# Design review: a minibinder for an Acidobacteriota PIN domain-containing protein

Target sequence: MTRRLRLFLDSNVLTGGIVAPWGLDKAVLSLCAARVCKLVLAEAVREEVEENLLVHARKLPPKQADELIEDYRRLIELTKPELVAFPELNAILAGRKLIRHESDIPVLLSAMDAKPDWLLTHNTKHFTLSVAQRTGLRIATPVEFFETLAGLLQ

Starting binder sequence: MTRKKLISLLRKLFRLKFEELLEDGDDDDDDDNKEAAKFALDLFAEVIKDDDDEEGKEFIREFR

Folding the sequences together gives this model.
């Protein structure tokens, strides 16, 4: 029995996969839904995703807004994600040493607690190589993730 | 990575997983696995719906 890759998704990847009709973010979600990979869902990420989805839903006709929210709910139900608790306040205060932008501290700490195989994000300006080196996290965009997978299956 | 290459990669990964799930044959896990496979195929269909990838479309038909 082969262990699944555990994918910690930043909110921009998870939201992008739900709202976009096509793309690498949706491809990542399809791997999680097929249980090829294990979705690791931090509370800090869940809060941001649900807030973002409500913003998107307000801009849509009612039927499409309902479909967007239902897609999210069904995805979470079927992926049965590994849940990661919100970090404690003392950890957040200390996290200022690890990453430049305070809004990213809860997500970064959650990824460090979970120790996923991959942290997938589009925000490489904030989740830099230096952040990856300091934390030991493997940080990548979905493009980089899929290019790595393609190389392994050759 | 091109769209065609991505679709080919996803199809290979899904086939390996679905063949693994079908080999187990456990009744309790079988229903959960079929539901997850169906949902994943629906997502994959969204990925390819504006594409002329006949191999991807045949894969969906095979597992639906």
């Amino acid at each position: 029995m082969t262990r699944r890759l555990r994918l910690f998704l930043d909110s921009n990847v998870l939201t992008g996969g739900i709202v976009a009709p096509w793309g690498l973010d949706k491809a990542v979600l399809s791997l999680c839904a097929a249980r090829v990979c294990k979705l690791v869902l931090a509370e800090a990420v869940r809060e941001e995703v649900e807030e973002n989805l409500l913003v998107h839903a307000r801009k849509l006709p009612p039927k499409q807004a309902d479909e967007l929210i239902e897609d999210y709910r069904r995805l979470i139900e079927l992926t049965k994600p590994e849940l990661v608790a919100f970090p404690e306040l003392n950890a957040i205060l200390a996290g200022r040493k690890l990453i430049r932008h305070e809004s990213d501290i809860p997500v970064l700490l959650s990824a460090m607690d979970a120790k996923p195989d991959w942290l997938l994000t589009h925000n490489t300006k904030h989740f830099t190589l230096s952040v990856a080196q300091r934390t030991g996290l493997r940080i990548a965009t979905p493009v980089e993730f899929f290019e790595t997978l393609a190389g392994l299956l050759q | 990575m091109t769209r065609k290459k991505l679709i080919s990669l996803l199809r290979k990964l899904f086939r390996l997983k679905f063949e693994e799930l079908l080999e187990d044959g456990d009744d309790d896990d079988d229903d959960d696995n079929k539901e997850a496979a169906k949902f994943a195929l629906d997502l994959f269909a969204e990925v390819i719906k504006d594409d002329d990838d006949e191999e991807g479309k045949e894969f969906i038909r095979e597992f639906r």

The site on this PIN domain-containing protein was largely helical. The binder's helix 1 lay against a nonpolar surface that included target Ala27, Leu31, Phe146 and Leu153. Helix 2 ran past target Ala33, Ala34 and Leu78, with charged Arg35, Arg74 and Lys80 nearby.

Every structure and outcome here was computed, and none rests on a binding measurement. Each candidate was made from, and compared with, the reference: the best design so far, initially the 64-residue starting binder.

## Phenylalanine 14 to leucine and glutamate 46 to threonine

With both substitutions, the target was predicted to be held about as tightly. Binder Phe14, in helix 1, had covered target Ser30, Leu31, Ala34 and Val36, whereas leucine only grazed Ser30 and Ala34. In helix 2, Thr46 settled against target Lys26, which glutamate had merely brushed, and binder Asp32 gained a salt bridge to target Arg35. Losses and gains may have cancelled. Neither substitution was kept.

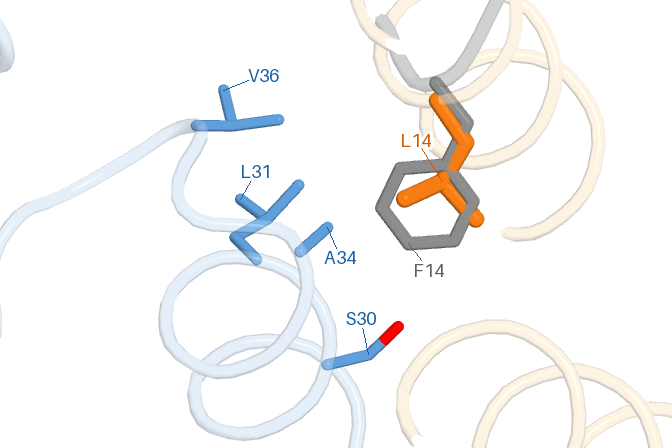
Binder phenylalanine 14 to leucine beside target Ser30, Leu31, Ala34 and Val36, with the old side chain gray, the new one orange and target residues blue. Each close-up shows one of several predicted models, with close polar atoms joined by dashes; only those that persist from model to model count as bonds in the text.

## Phenylalanine 39 to glycine

Relative to the reference, this substitution weakened the predicted interaction. The ring of binder Phe39, in helix 2, had rested on target Ala33, Arg74, Leu75 and Leu78; glycine scarcely reached Leu78. A new salt bridge from binder Asp32 to target Arg35 apparently could not replace that packing, and glycine's flexibility may also have loosened the helix.

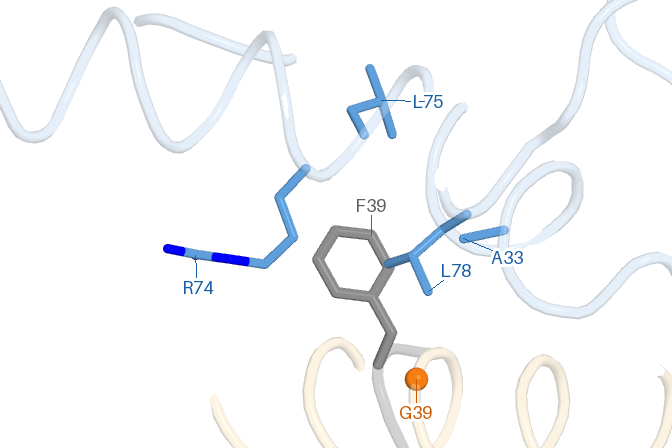
Binder phenylalanine 39 to glycine, with target Ala33, Arg74, Leu75 and Leu78.

## Leucine 9 to phenylalanine

This candidate was predicted to be affinity-lowering. Binder Leu9, in helix 1, had fitted against target Ala150 and Leu153, but with phenylalanine no reliable bound arrangement emerged. The larger, rigid ring may have been hard to accommodate despite being nonpolar.

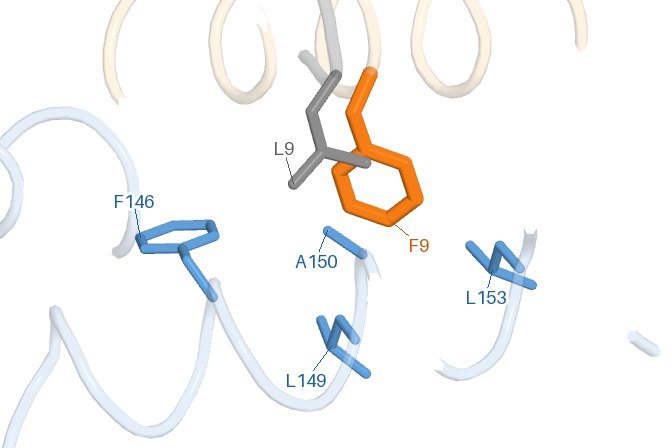
Binder leucine 9 to phenylalanine, with target Phe146, Leu149, Ala150 and Leu153.

## Leucine 10 to alanine and leucine 43 to tyrosine

Against the target, this pair was a predicted regression from the reference. Binder Leu10 had joined helix 1 to target Ala27 and Leu31, while Leu43 in helix 2 had leaned on target Ser30. The candidate could not be placed with confidence. One side chain shrank as the other grew, and this comparison could not separate their effects.

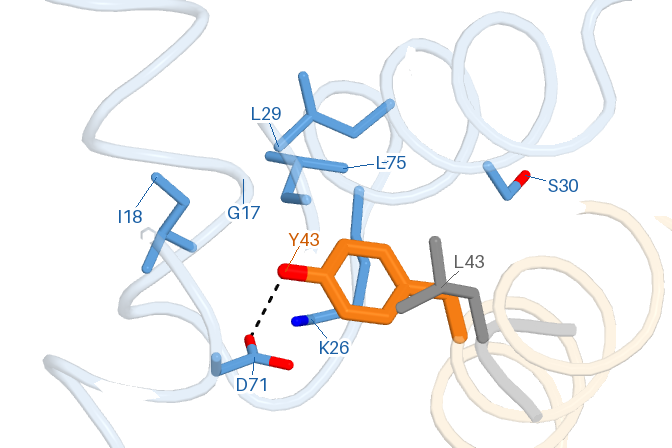
Binder leucine 43 to tyrosine, with target residues including Lys26, Leu29, Ser30, Asp71 and Leu75.

## Leucine 13 to glutamate

Glutamate here lowered the computed affinity. Binder Leu13, in helix 1, had nestled against target Leu31 and Leu153, and the substitution left the binding position uncertain. A carboxylate between those leucines would shed water without finding a charged partner, a plausible cause.

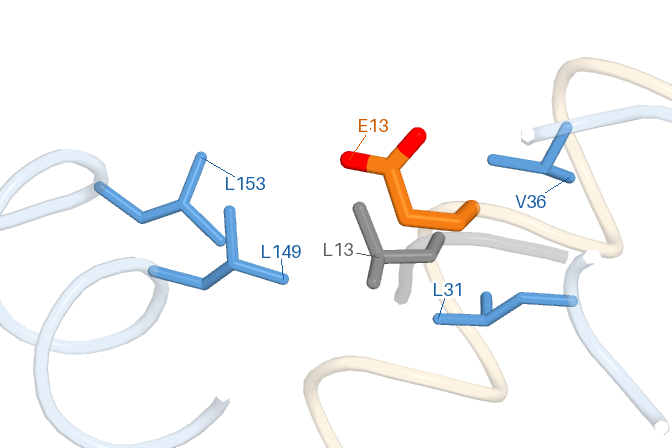
Binder leucine 13 to glutamate, with target Leu31, Val36, Leu149 and Leu153.

## Leucine 9 to glutamine

The glutamine mutant was expected to bind less avidly than the reference. Binder Gln9 still met target Ala150 and Leu153 and also reached Leu149, but it presented a polar amide to nonpolar neighbors. Together with the phenylalanine result, this suggested that both shape and hydrophobicity mattered here.

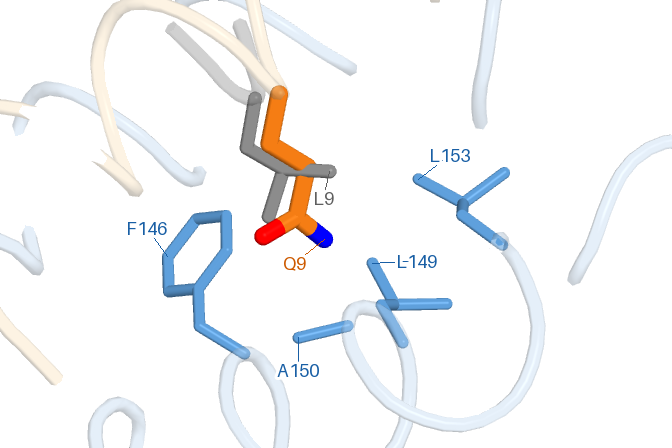
Binder leucine 9 to glutamine, with target Phe146, Leu149, Ala150 and Leu153.

## Lysine 17 to aspartate

With aspartate, the target was predicted to be held more weakly. Binder Lys17, in helix 1, had lain along target Arg35 and Val36 and hydrogen-bonded to the Arg35 backbone. The candidate had no dependable placement. Although a negative charge might seem suited to a nearby arginine, aspartate is short and cannot ordinarily donate a hydrogen bond, which may explain the result.

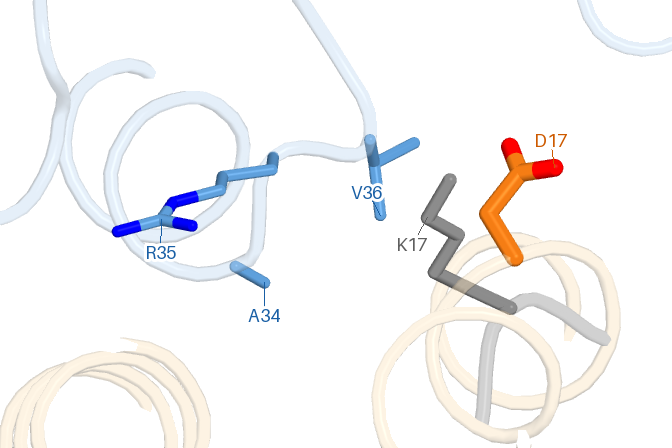
Binder lysine 17 to aspartate, with target Ala34, Arg35 and Val36.

## Lysine 17 to glutamine

This substitution left the modelled interaction about as strong as the reference's. Binder Gln17 preserved both the backbone hydrogen bond to target Arg35 and the packing on Arg35 and Val36, while some contacts elsewhere were exchanged. Reach and a polar tip thus seemed more important than positive charge. The reference retained lysine.

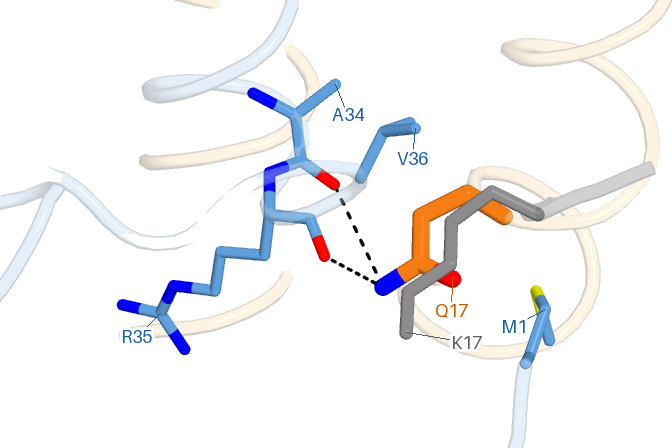
Binder lysine 17 to glutamine, with target Met1, Ala34, Arg35 and Val36.

## Leucine 10 to alanine

Made alone, this substitution was computed to be affinity-lowering. Again no trustworthy complex emerged, probably because alanine's methyl group could not fill the space binder Leu10 had occupied against target Ala27 and Leu31. Alanine was therefore sufficient to account for the earlier pair's setback, leaving tyrosine 43 unjudged.

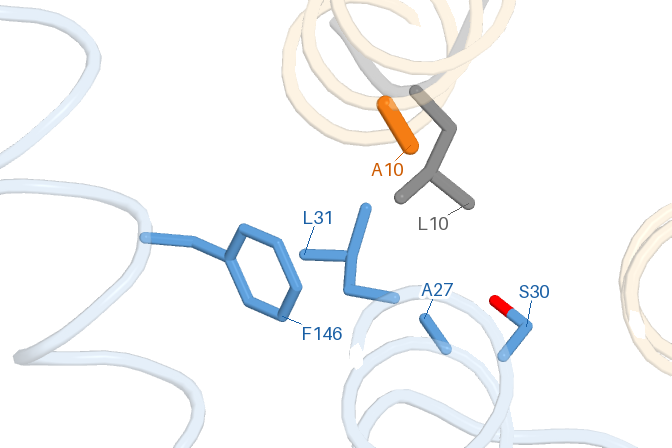
Binder leucine 10 to alanine, with target Ala27, Ser30, Leu31 and Phe146.

## Arginine 3 to lysine

The prediction for this candidate was essentially no change from the reference. Both side chains, early in the binder's helix 1, lay against target Trp22, as long, positively charged residues often do with aromatic rings. Elsewhere, binder Leu43 gained contact with target Lys26, while binder Ala36 and Val47 lost their packing on target Arg35 and Trp22, respectively. Arginine stayed.

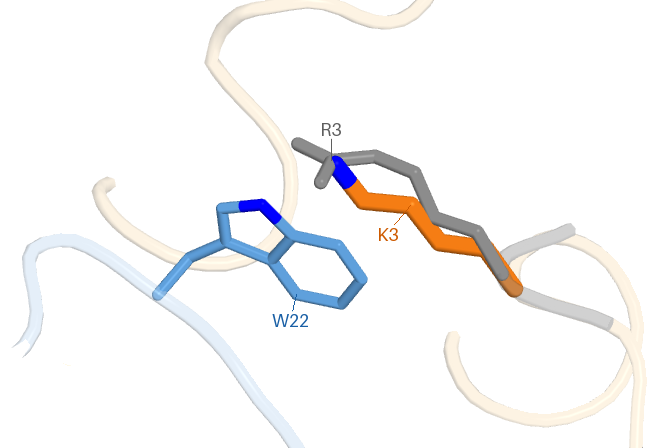
Binder arginine 3 to lysine, with target Trp22.

## Valine 47 to isoleucine

Isoleucine raised the predicted affinity. Binder Val47, in helix 2, had touched target Trp22 and hydrogen-bonded to it through the backbone. Ile47 instead packed against target Lys26 and Ala27. Its extra carbon probably gave a closer nonpolar fit, enough to outweigh the lost hydrogen bond. This candidate became the reference.

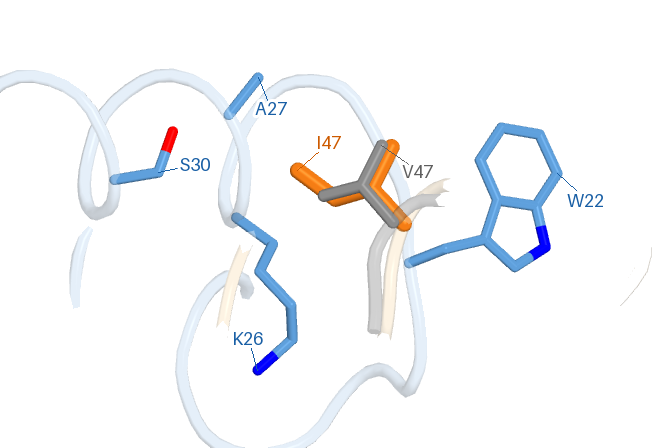
Binder valine 47 to isoleucine, with target Trp22, Lys26, Ala27 and Ser30.

## Methionine 1 to histidine

The histidine mutant was expected to bind far less avidly than the reference. Binder Met1, in the loop preceding helix 1, had rested on target Phe146 and Glu147, with a backbone hydrogen bond to Glu147. Histidine made no lasting contact. Methionine's flexible, nonpolar chain may have anchored the terminus in a way the stiffer, polar ring could not.

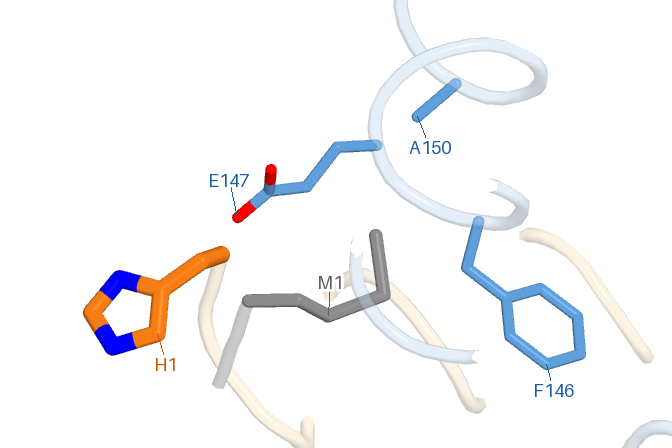
Binder methionine 1 to histidine, with target Phe146, Glu147 and Ala150.

## Glutamate 35 to leucine

With leucine, the target was predicted to be held about equally tightly. In the reference, binder Glu35 of helix 2 lay against target Leu78; leucine only skimmed it. Added hydrophobicity seemed to offer little without a close fit, and glutamate was retained.

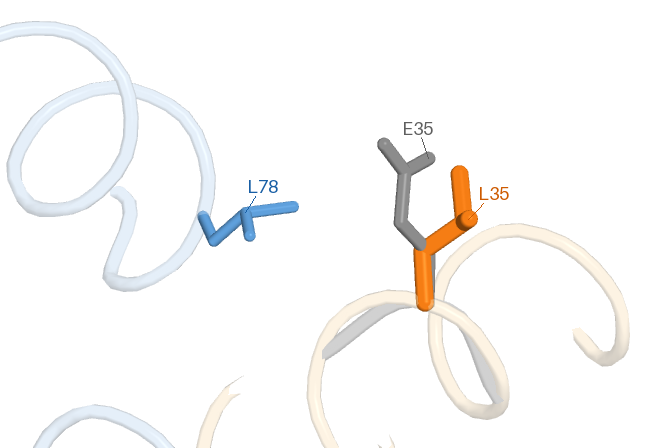
Binder glutamate 35 to leucine, with target Leu78.

## Lysine 5 to glutamate and asparagine 33 to arginine

Together these substitutions weakened the computed interaction. Binder position 5, in helix 1, had no persistent target contact with either residue. In helix 2, Asn33 had hydrogen-bonded to target Arg35, but Arg33 stayed clear of the target. The lost bond and repulsion between arginines were plausible causes, although neither substitution was tested alone.

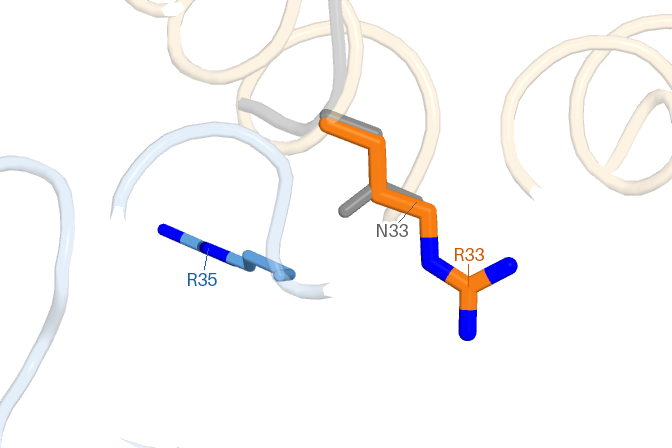
Binder asparagine 33 to arginine, with target Arg35.

## Lysine 17 to valine

Valine was predicted to be affinity-lowering. Binder Val17 still touched target Val36 but lost both the packing on Arg35 and the hydrogen bond to its backbone. New contacts elsewhere, including a salt bridge from binder Glu46 to target Lys26, apparently did not compensate. Like aspartate, valine probably lacked the reach of lysine and glutamine.

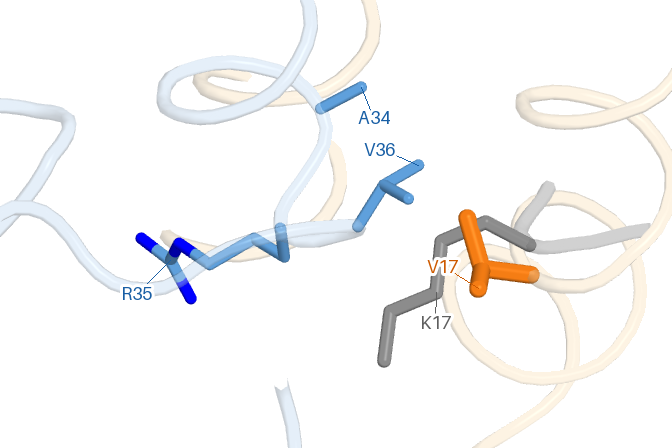
Binder lysine 17 to valine, with target Ala34, Arg35 and Val36.

## Leucine 16 to proline and glutamate 46 to aspartate

This pair was a predicted improvement on the reference. Binder Asp46 packed against target Lys26, a complementary charge that glutamate had only brushed. Position 16 had no stable target contact before or after, though proline could have bent helix 1. Binder Asp42 gained a salt bridge to target Arg74, while binder Lys17 lost its hydrogen bond to target Arg35, so that bond appeared dispensable. Neither substitution could be credited alone, and both entered the reference.

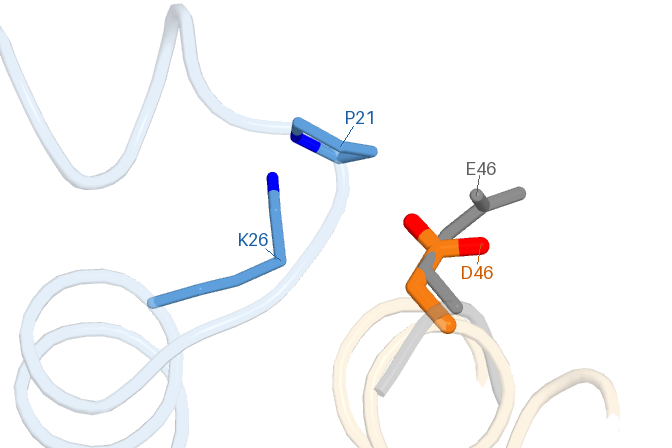
Binder glutamate 46 to aspartate, with target Pro21 and Lys26.

## Phenylalanine 14 to leucine

Made alone on the updated reference, this substitution raised the modelled affinity and was carried forward. Binder Leu14 kept only target Leu31 from the ring's broad footprint, and the salt bridge from binder Asp42 to target Arg74 disappeared. However, binder Leu9 now reached target Phe146, and binder Leu21 reached target Ala34. The smaller side chain may have let helix 1 seat better. Its earlier neutral outcome had come with threonine 46 and a different background.

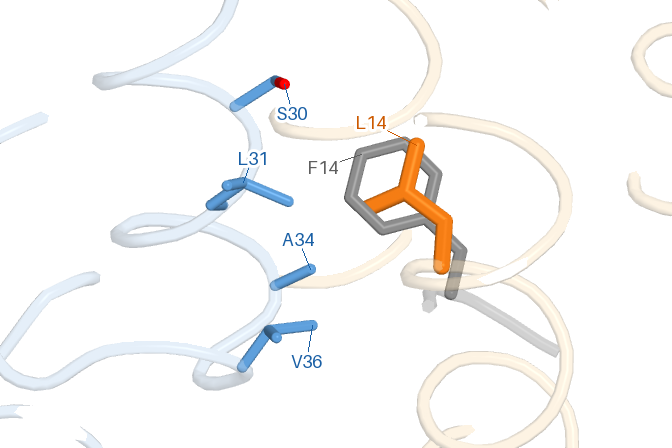
Binder phenylalanine 14 to leucine, with target Ser30, Leu31, Ala34 and Val36.

## Alanine 40 to glycine

The glycine mutant was expected to bind less avidly than the reference. The methyl group of binder Ala40, in helix 2, had fitted against target Ala33 and Ala34, which glycine hardly touched. Binder Leu21 also lost target Ala34, while binder Asp32 and Ala36 gained contacts with target Arg35. Lost close packing and a more flexible helix were both plausible explanations.

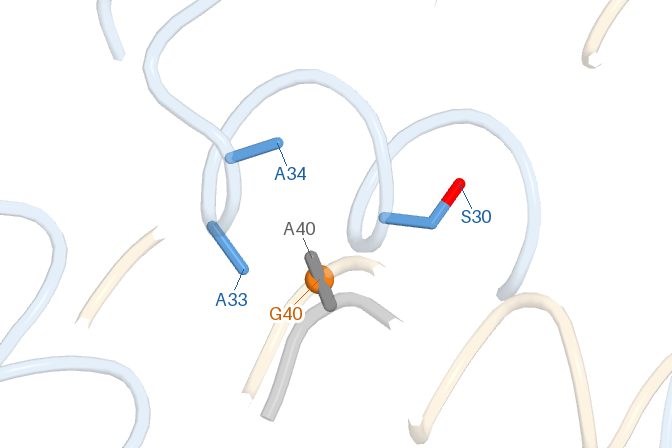
Binder alanine 40 to glycine, with target Ser30, Ala33 and Ala34.

## Isoleucine 48 to valine

With valine, the target was predicted to be held more tightly, and the substitution was kept. Neither residue at this helix 2 position made sustained contact with the target, but neighboring binder Ile47 gained packing on target Trp22. The benefit was presumably indirect, and the contacts did not reveal how it arose.

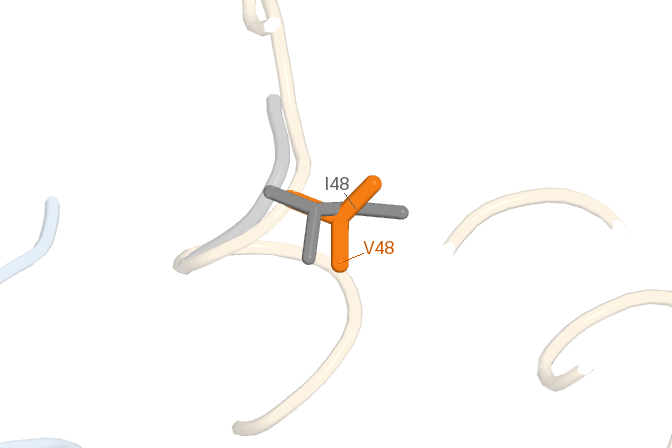
Binder isoleucine 48 to valine, with no target residue near enough to be drawn.

## The resulting design

Best binder sequence: MTRKKLISLLRKLLRPKFEELLEDGDDDDDDDNKEAAKFALDLFADIVKDDDDEEGKEFIREFR

This design carried Leu14, Pro16, Asp46, Ile47 and Val48. Its predicted binding was far better than that of the starting binder, and its interface was modelled with confidence.

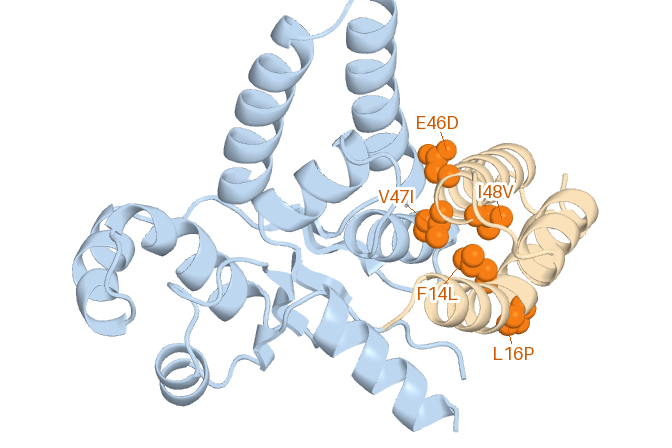
The whole final complex, with the target pale blue, the binder pale orange and side chains that differ from the start as orange spheres.

## What the target favored

Along the binder's helix 1, the predictions favored leucines at 9, 10 and 13 against the nonpolar surface of target Ala27, Leu31, Phe146, Ala150 and Leu153. They also favored Met1 on target Phe146 and Glu147, where histidine brought the steepest predicted loss. Binder position 17 suited a long, polar side chain, lysine or glutamine, along target Arg35 and Val36. Leucine was preferred to phenylalanine at 14, at least alongside Pro16, Asp46 and Ile47.

On helix 2, the predictions favored the large ring of Phe39 against target Ala33, Arg74, Leu75 and Leu78, the methyl of Ala40 against target Ala33 and Ala34, and Ile47 against target Trp22, Lys26 and Ala27. Valine at 48 appeared to help indirectly. In the best model, binder Asp32, Glu35 and Asp46 formed salt bridges with target Lys80, Arg74 and Lys26, respectively, and binder Asn33 hydrogen-bonded to target Arg35, though none of these bonds was shown to be necessary. Lysine at 3 and leucine at 35 were tolerated.

The predictions argued against a bulky ring or polar amide at binder position 9, a small residue at 10, a negative charge at 13, short side chains at 17, and glycine at 39 or 40. Overall, they favored well-fitted nonpolar side chains over simply adding bulk or contacts.